The target is a bacterial addiction module toxin of the HicA family.

Target sequence: MSQRLPALNAREVERALAALGFEFHHQEGSHAVYKRAMDGKRIVVAKHGARSIPRGTLRAIIRQTGAPVEEFIANAR

Starting nanobody, numbered sequentially along the chain: QVQLVESGGGLVQAGGSLRLSCAASGFTVSDNNMRWYRQAPGKEREWVAAILAKDGSTYYADSVKGRFTISRDNAKNTVYLQMNSLKPEDTAVYYCNVIIILSPRRSKGYWGQGTQVTVSA

All structures and binding outcomes here are computer predictions, not laboratory measurements.

The first trial, Y59T+I101L, is predicted to bind much worse than the starting design, our initial baseline. The binder's Tyr59, in CDR2, lies against the target's Glu70 and Glu71, while Ile101, in CDR3, covers the target's Ala18 and Ala19. Losing the ring or shifting the branch point may spoil these helix contacts, but the variant has no reliable pose to inspect.

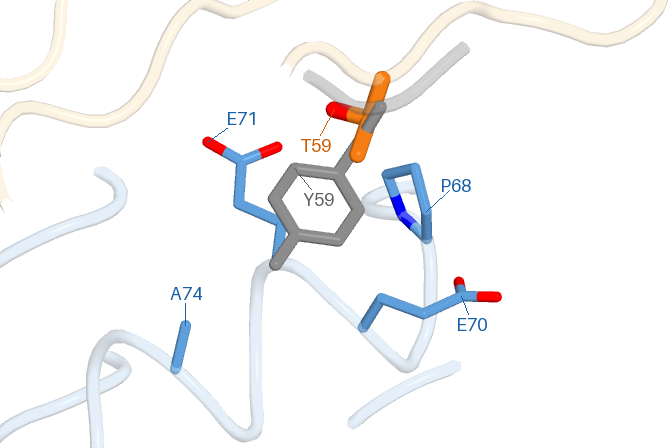
Y59T near target Glu70 and Glu71, with the old side chain gray, the new one orange and target residues blue. Dashes in these pictures mark polar contacts in a single prediction; only those that persist from model to model count as bonds in the text.

S107M, in CDR3, underperforms in silico. Ser107 hydrogen bonds to the backbone of target Ala18 and, through its own backbone, to target Glu23. Methionine lacks the hydroxyl and may be too long for so close an approach, though its placement is uncertain.

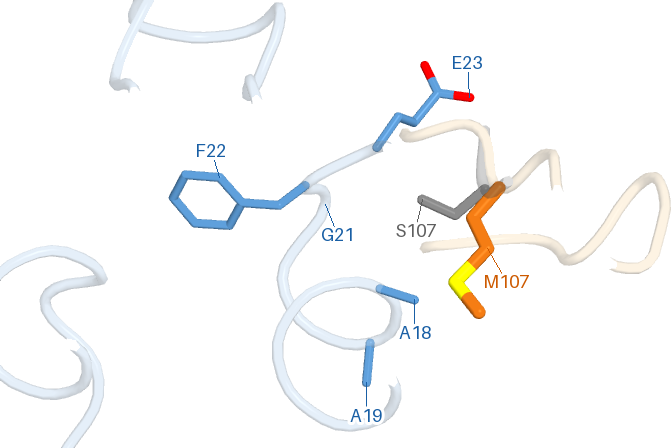
S107M overlaid on the baseline pose, near target Ala18, Gly21 and Glu23.

N33V+L52I is predicted to bind worse. In CDR1, valine cannot reproduce Asn33's hydrogen bond to target Asn75, and in CDR2, isoleucine only grazes the target, as leucine did. The binder's Lys54 also loses its hydrogen bond to the backbone of target Ala74, so missing polar contacts are a likely cause.

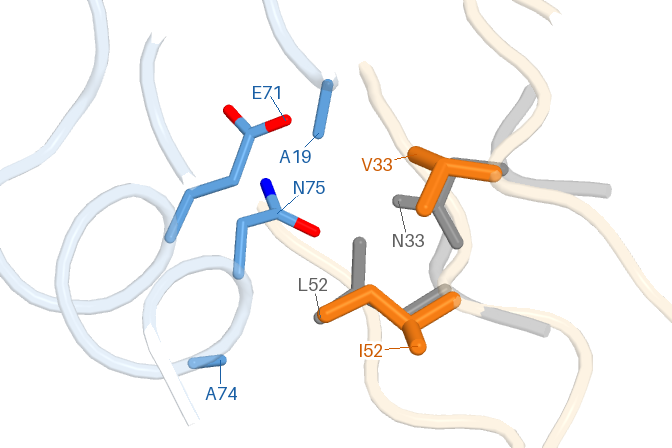
N33V+L52I beside target Glu71, Ala74 and Asn75.

N97V+S103G outperforms the baseline by a wide margin in silico, and both swaps carry forward. Neither CDR3 position had a lasting contact before. Now Val97 rests on target Met38, joined by the binder's Ile99, while Gly103 brushes target Ala18. Binder Leu52 also settles against target Asn75, although some contact with target Ala18 and Ala19 goes. Surrounding a greasy methionine with hydrocarbon plausibly helps, but glycine's flexibility could matter too.

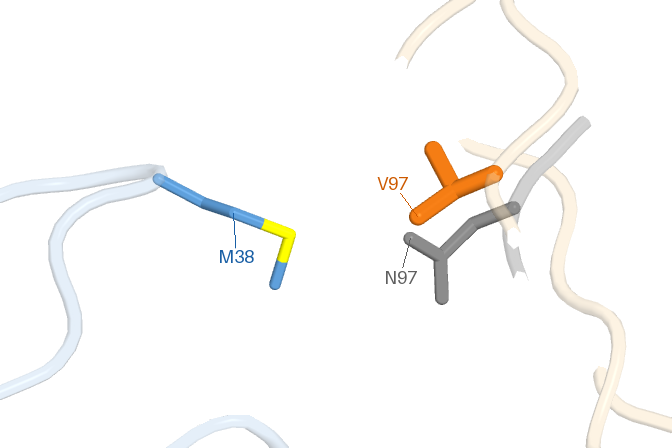
N97V next to target Met38.

I101Y is expected to hurt badly. Ile101 sits on target Ala19, whereas tyrosine lies on neighboring Ala18, and binder Leu52 comes away from target Asn75. The large ring may nudge the nanobody out of position, at a cost that a regained hydrogen bond from binder Arg35 does not cover.

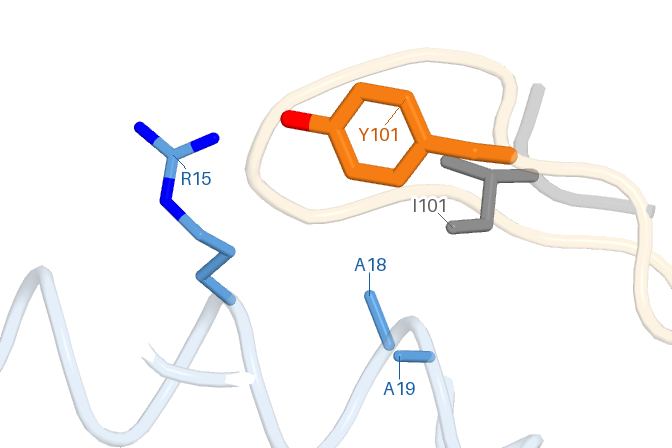
I101Y with target Arg15, Ala18 and Ala19.

P104R, in CDR3, is predicted to bind worse. Proline only skims target Glu14 and Ala18. Arginine forms a salt bridge with Glu14 but also presses against the target's positively charged Arg11. That repulsion, or the loss of proline's stiffness, may outweigh the new pairing.

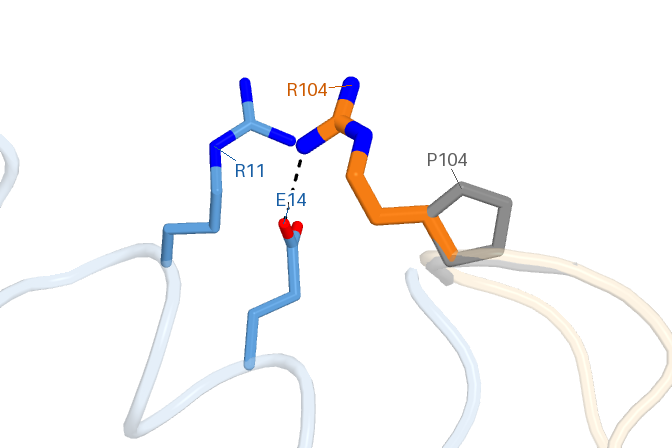
P104R near target Arg11 and Glu14.

R35N+A50I underperforms heavily in silico. Arg35, in CDR1, forms a salt bridge with target Glu71, which the short, neutral asparagine hardly reaches. Meanwhile the binder's new Ile50 and its framework Trp47 close in on that glutamate. Covering a charge while removing its partner is probably costly.

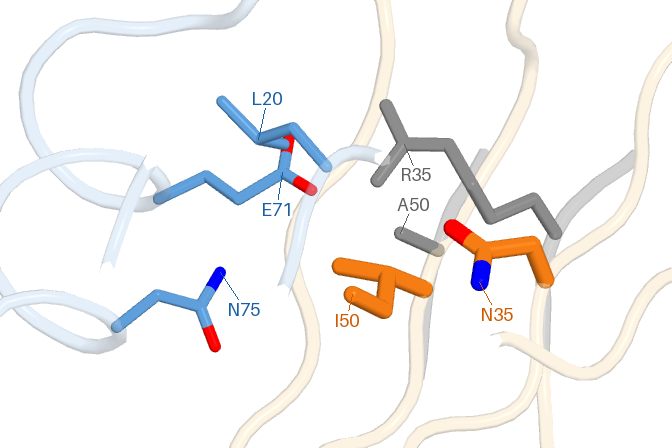
R35N+A50I around target Leu20, Glu71 and Asn75.

Y59F is predicted to bind better and joins the baseline. The ring lies on target Glu70 and Glu71 with or without its hydroxyl, so the local contacts do not explain the gain. Small shifts elsewhere may contribute: binder Asn33 and Lys54 add hydrogen bonds to the target backbone at Ala19 and Arg77, and binder Tyr37 replaces Ile99 against target Met38.

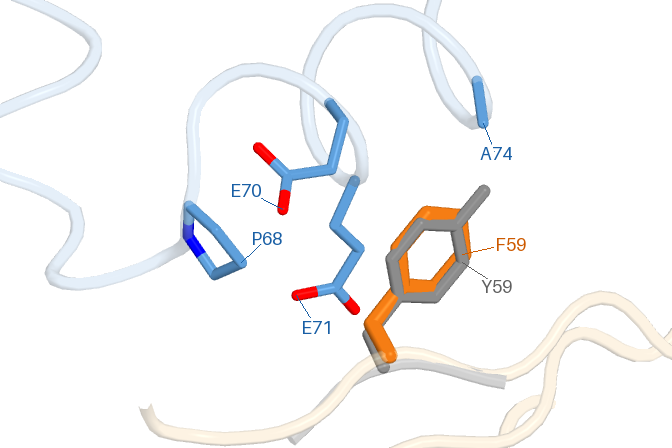
Y59F alongside target Pro68, Glu70 and Glu71.

With R105S, predicted binding is much worse. Serine keeps this CDR3 position's backbone hydrogen bond and packing with target Phe24, but gives up the salt bridge and packing with target Glu14. Binder Lys54 and Trp111 lose hydrogen bonds as well. The backbone contact alone seems insufficient without arginine's reach and charge.

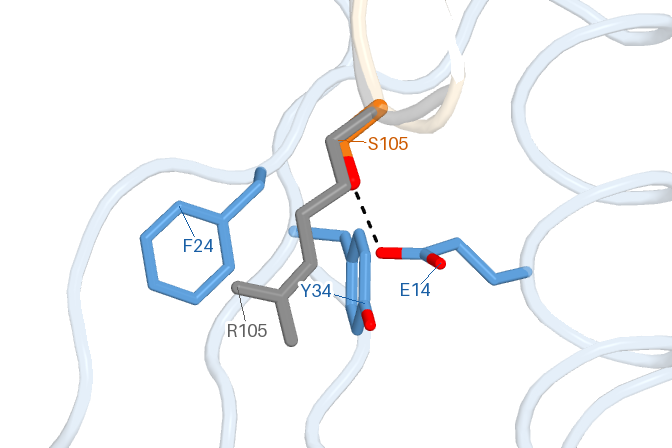
R105S with target Glu14, Phe24 and Tyr34.

L52V+F59V is expected to hurt considerably. Both smaller side chains still meet the target: position 52 moves from Asn75 to Ala74, and Val59 adds Pro68 to the two glutamates. However, binder Lys54 loses its bond to target Ala74 and approaches the like-charged target Arg15, while binder Val97 and Trp111 lose contacts with target Met38. Trimming CDR2 may disturb the wider fit.

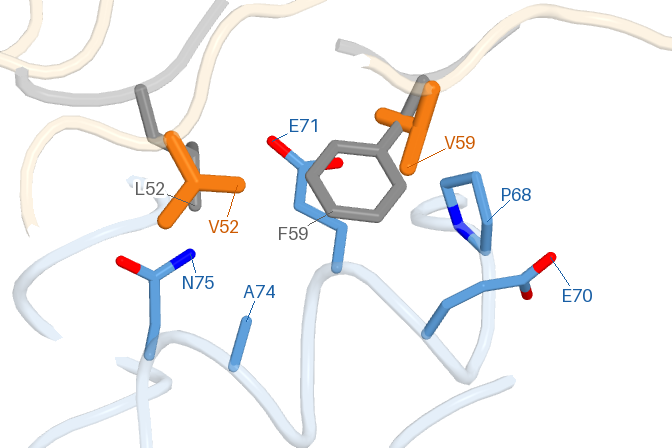
L52V+F59V near target Pro68, Glu70, Glu71, Ala74 and Asn75.

N33P+F59Y is predicted to bind far worse. Proline cannot donate hydrogen bonds, and Asn33's links to target Asn75 and the Ala19 backbone vanish, along with contacts made by binder Leu52 and Lys54. Tyr59 packs as phenylalanine did. This casts suspicion on the proline, though the trial does not separate the swaps.

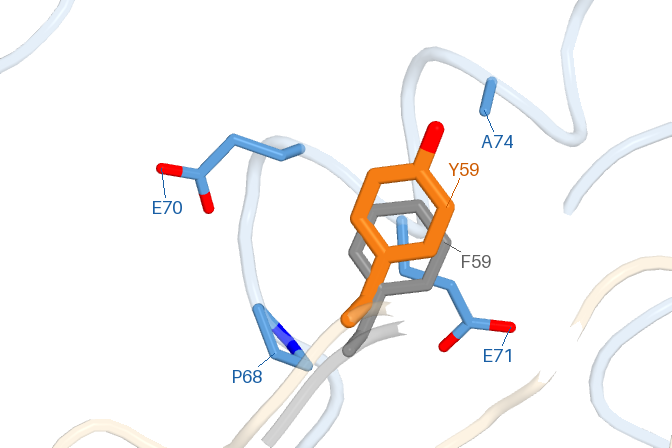
F59Y beside target Glu70, Glu71 and Ala74.

N33V+L52S strongly underperforms in silico. Val33 touches target Ala19 but makes none of asparagine's hydrogen bonds, and Ser52 no longer reaches target Asn75 as leucine did. Hydrogen bonds from binder Lys54, Ser107 and Trp111 go too, suggesting a general loosening.

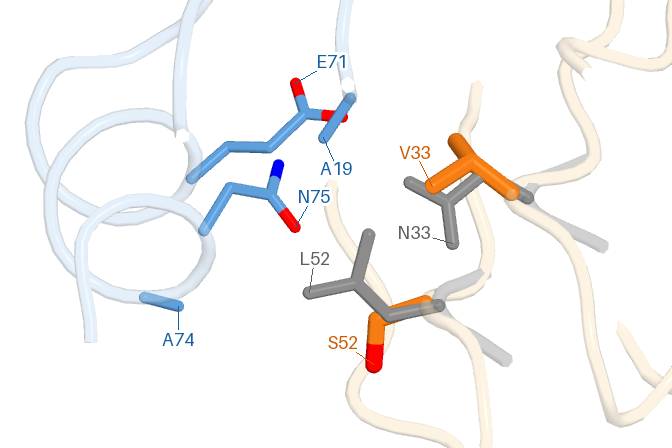
N33V+L52S with target Ala19, Ala74 and Asn75.

L52Y+V97N is expected to hurt a great deal. It replaces the leucine on target Asn75 with a bulky ring, and the valine on target Met38 with a polar amide. Crowding and lost hydrophobic contact are both plausible, but the modelled complex is too uncertain to tell.

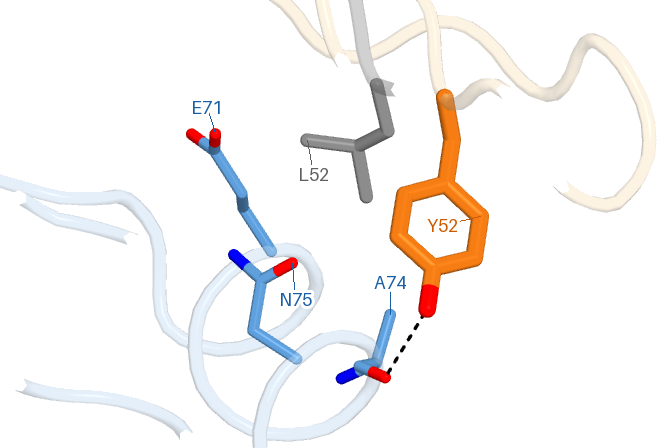
L52Y near target Glu71, Ala74 and Asn75.

N32G+S107G is predicted to bind better and becomes the baseline. Position 32, in CDR1, has no stable target contact either way. Gly107 trades serine's contacts with target Ala18 and Gly21 through Glu23 for a backbone-to-backbone hydrogen bond with Phe22. Nearby, binder Arg106 gains a salt bridge to target Glu23, and binder Arg105 a hydrogen bond to target Tyr34. A more pliable loop may seat these arginines well enough to offset losses such as Asn33's bond to target Asn75, though either glycine could contribute.

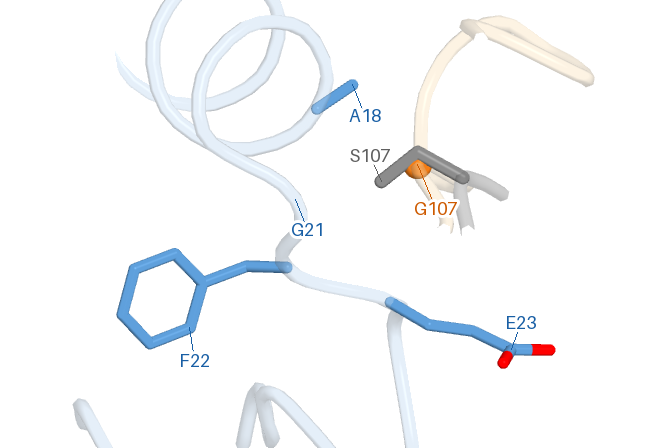
S107G along target Ala18, Gly21, Phe22 and Glu23.

I99H, in CDR3, underperforms in silico. Histidine keeps isoleucine's packing against target Leu20 and Gly21 and even adds a hydrogen bond to the Leu20 backbone. The contacts do not account for the decline, but burying a polar ring may cost more than that bond returns.

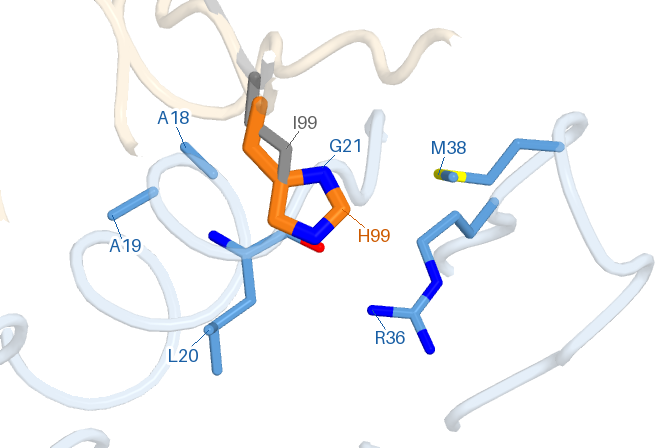
I99H near target Leu20, Gly21 and Met38.

F59Y alone leaves predicted binding about the same, so Phe59 stays. Both rings lie on target Glu70 and Glu71. Phenylalanine's earlier advantage apparently depends on the rest of the sequence.

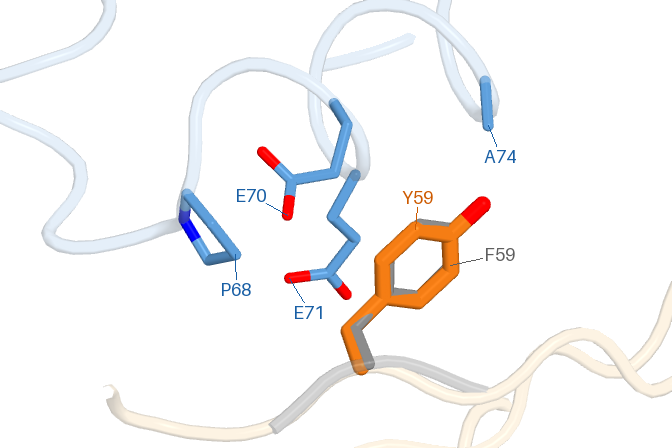
F59Y with target Pro68, Glu70 and Glu71.

K108S is essentially neutral in silico, and the baseline keeps its lysine. Either residue at this CDR3 position only brushes target Gly21, so the side chain probably contributes little.

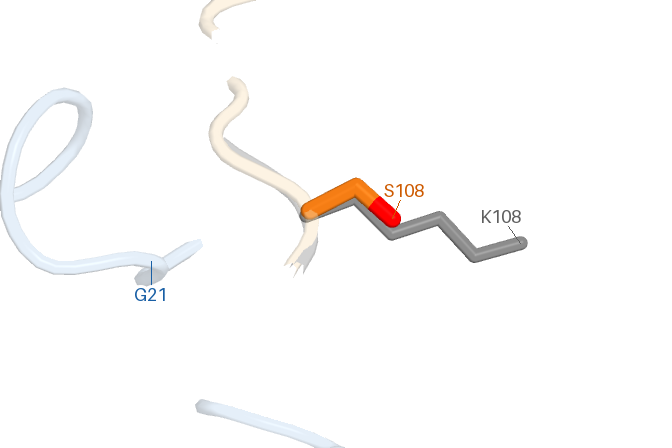
K108S next to target Gly21.

A50R+I101M is predicted to bind much worse. Where Ala50 hardly met target Glu71, arginine forms a salt bridge with it and reaches target Ala67. Met101 covers the same target alanines as isoleucine, while binder Trp111 loses its hydrogen bond to the backbone of target Met38. The contacts offer no clear cause. Arginine may crowd a glutamate already paired with binder Arg35, or methionine may fit less snugly.

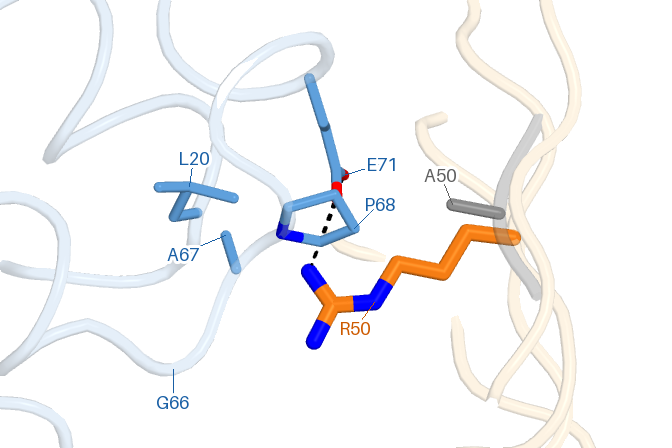
A50R among target Ala67, Pro68 and Glu71.

The best design overall carries N32G+Y59F+N97V+S103G+S107G. It is predicted to bind far better than the start, with a confidently modelled interface.

Final sequence: QVQLVESGGGLVQAGGSLRLSCAASGFTVSDGNMRWYRQAPGKEREWVAAILAKDGSTFYADSVKGRFTISRDNAKNTVYLQMNSLKPEDTAVYYCVVIIILGPRRGKGYWGQGTQVTVSA

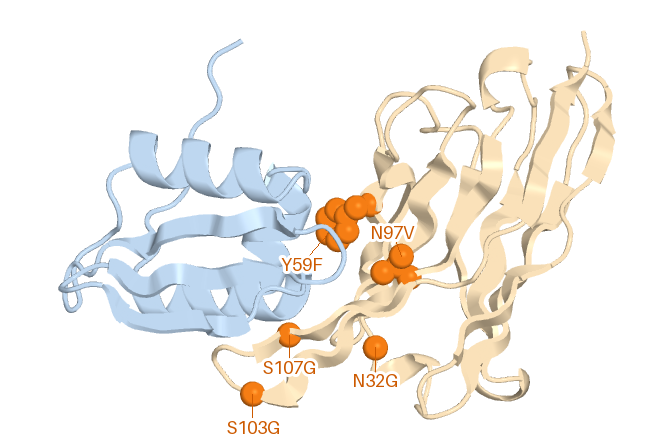
The final complex, with the target pale blue, the binder pale orange and side chains that differ from the start as orange spheres.

Against this target, the predictions favor medium-sized hydrophobic side chains in CDR3: Val97 on the target's Met38, Ile99 on its Leu20 and Gly21, and Ile101 on its Ala18 and Ala19. Framework Trp47 and Trp111 add packing on target Pro68 and Met38. In CDR2, they favor leucine at 52 against target Asn75, and an aromatic ring at 59 over target Glu70 and Glu71.

Binder arginines at 35, 105 and 106 pair with target Glu71, Glu14 and Glu23, respectively, with the most direct evidence for Arg105. The binder's Asn33, Lys54 and Gly107 hydrogen bond to the target backbone, and 107 appears to need a small residue. The three new glycines and Val97 all arrive in paired swaps, so their individual value is unresolved.

The predictions argue against bulk at binder positions 101 and 107, and possibly 50, as well as histidine at 99 and arginine at 104 beside target Arg11. An extra salt bridge or hydrogen bond is not enough by itself, since several variants gain one and are still predicted to bind worse.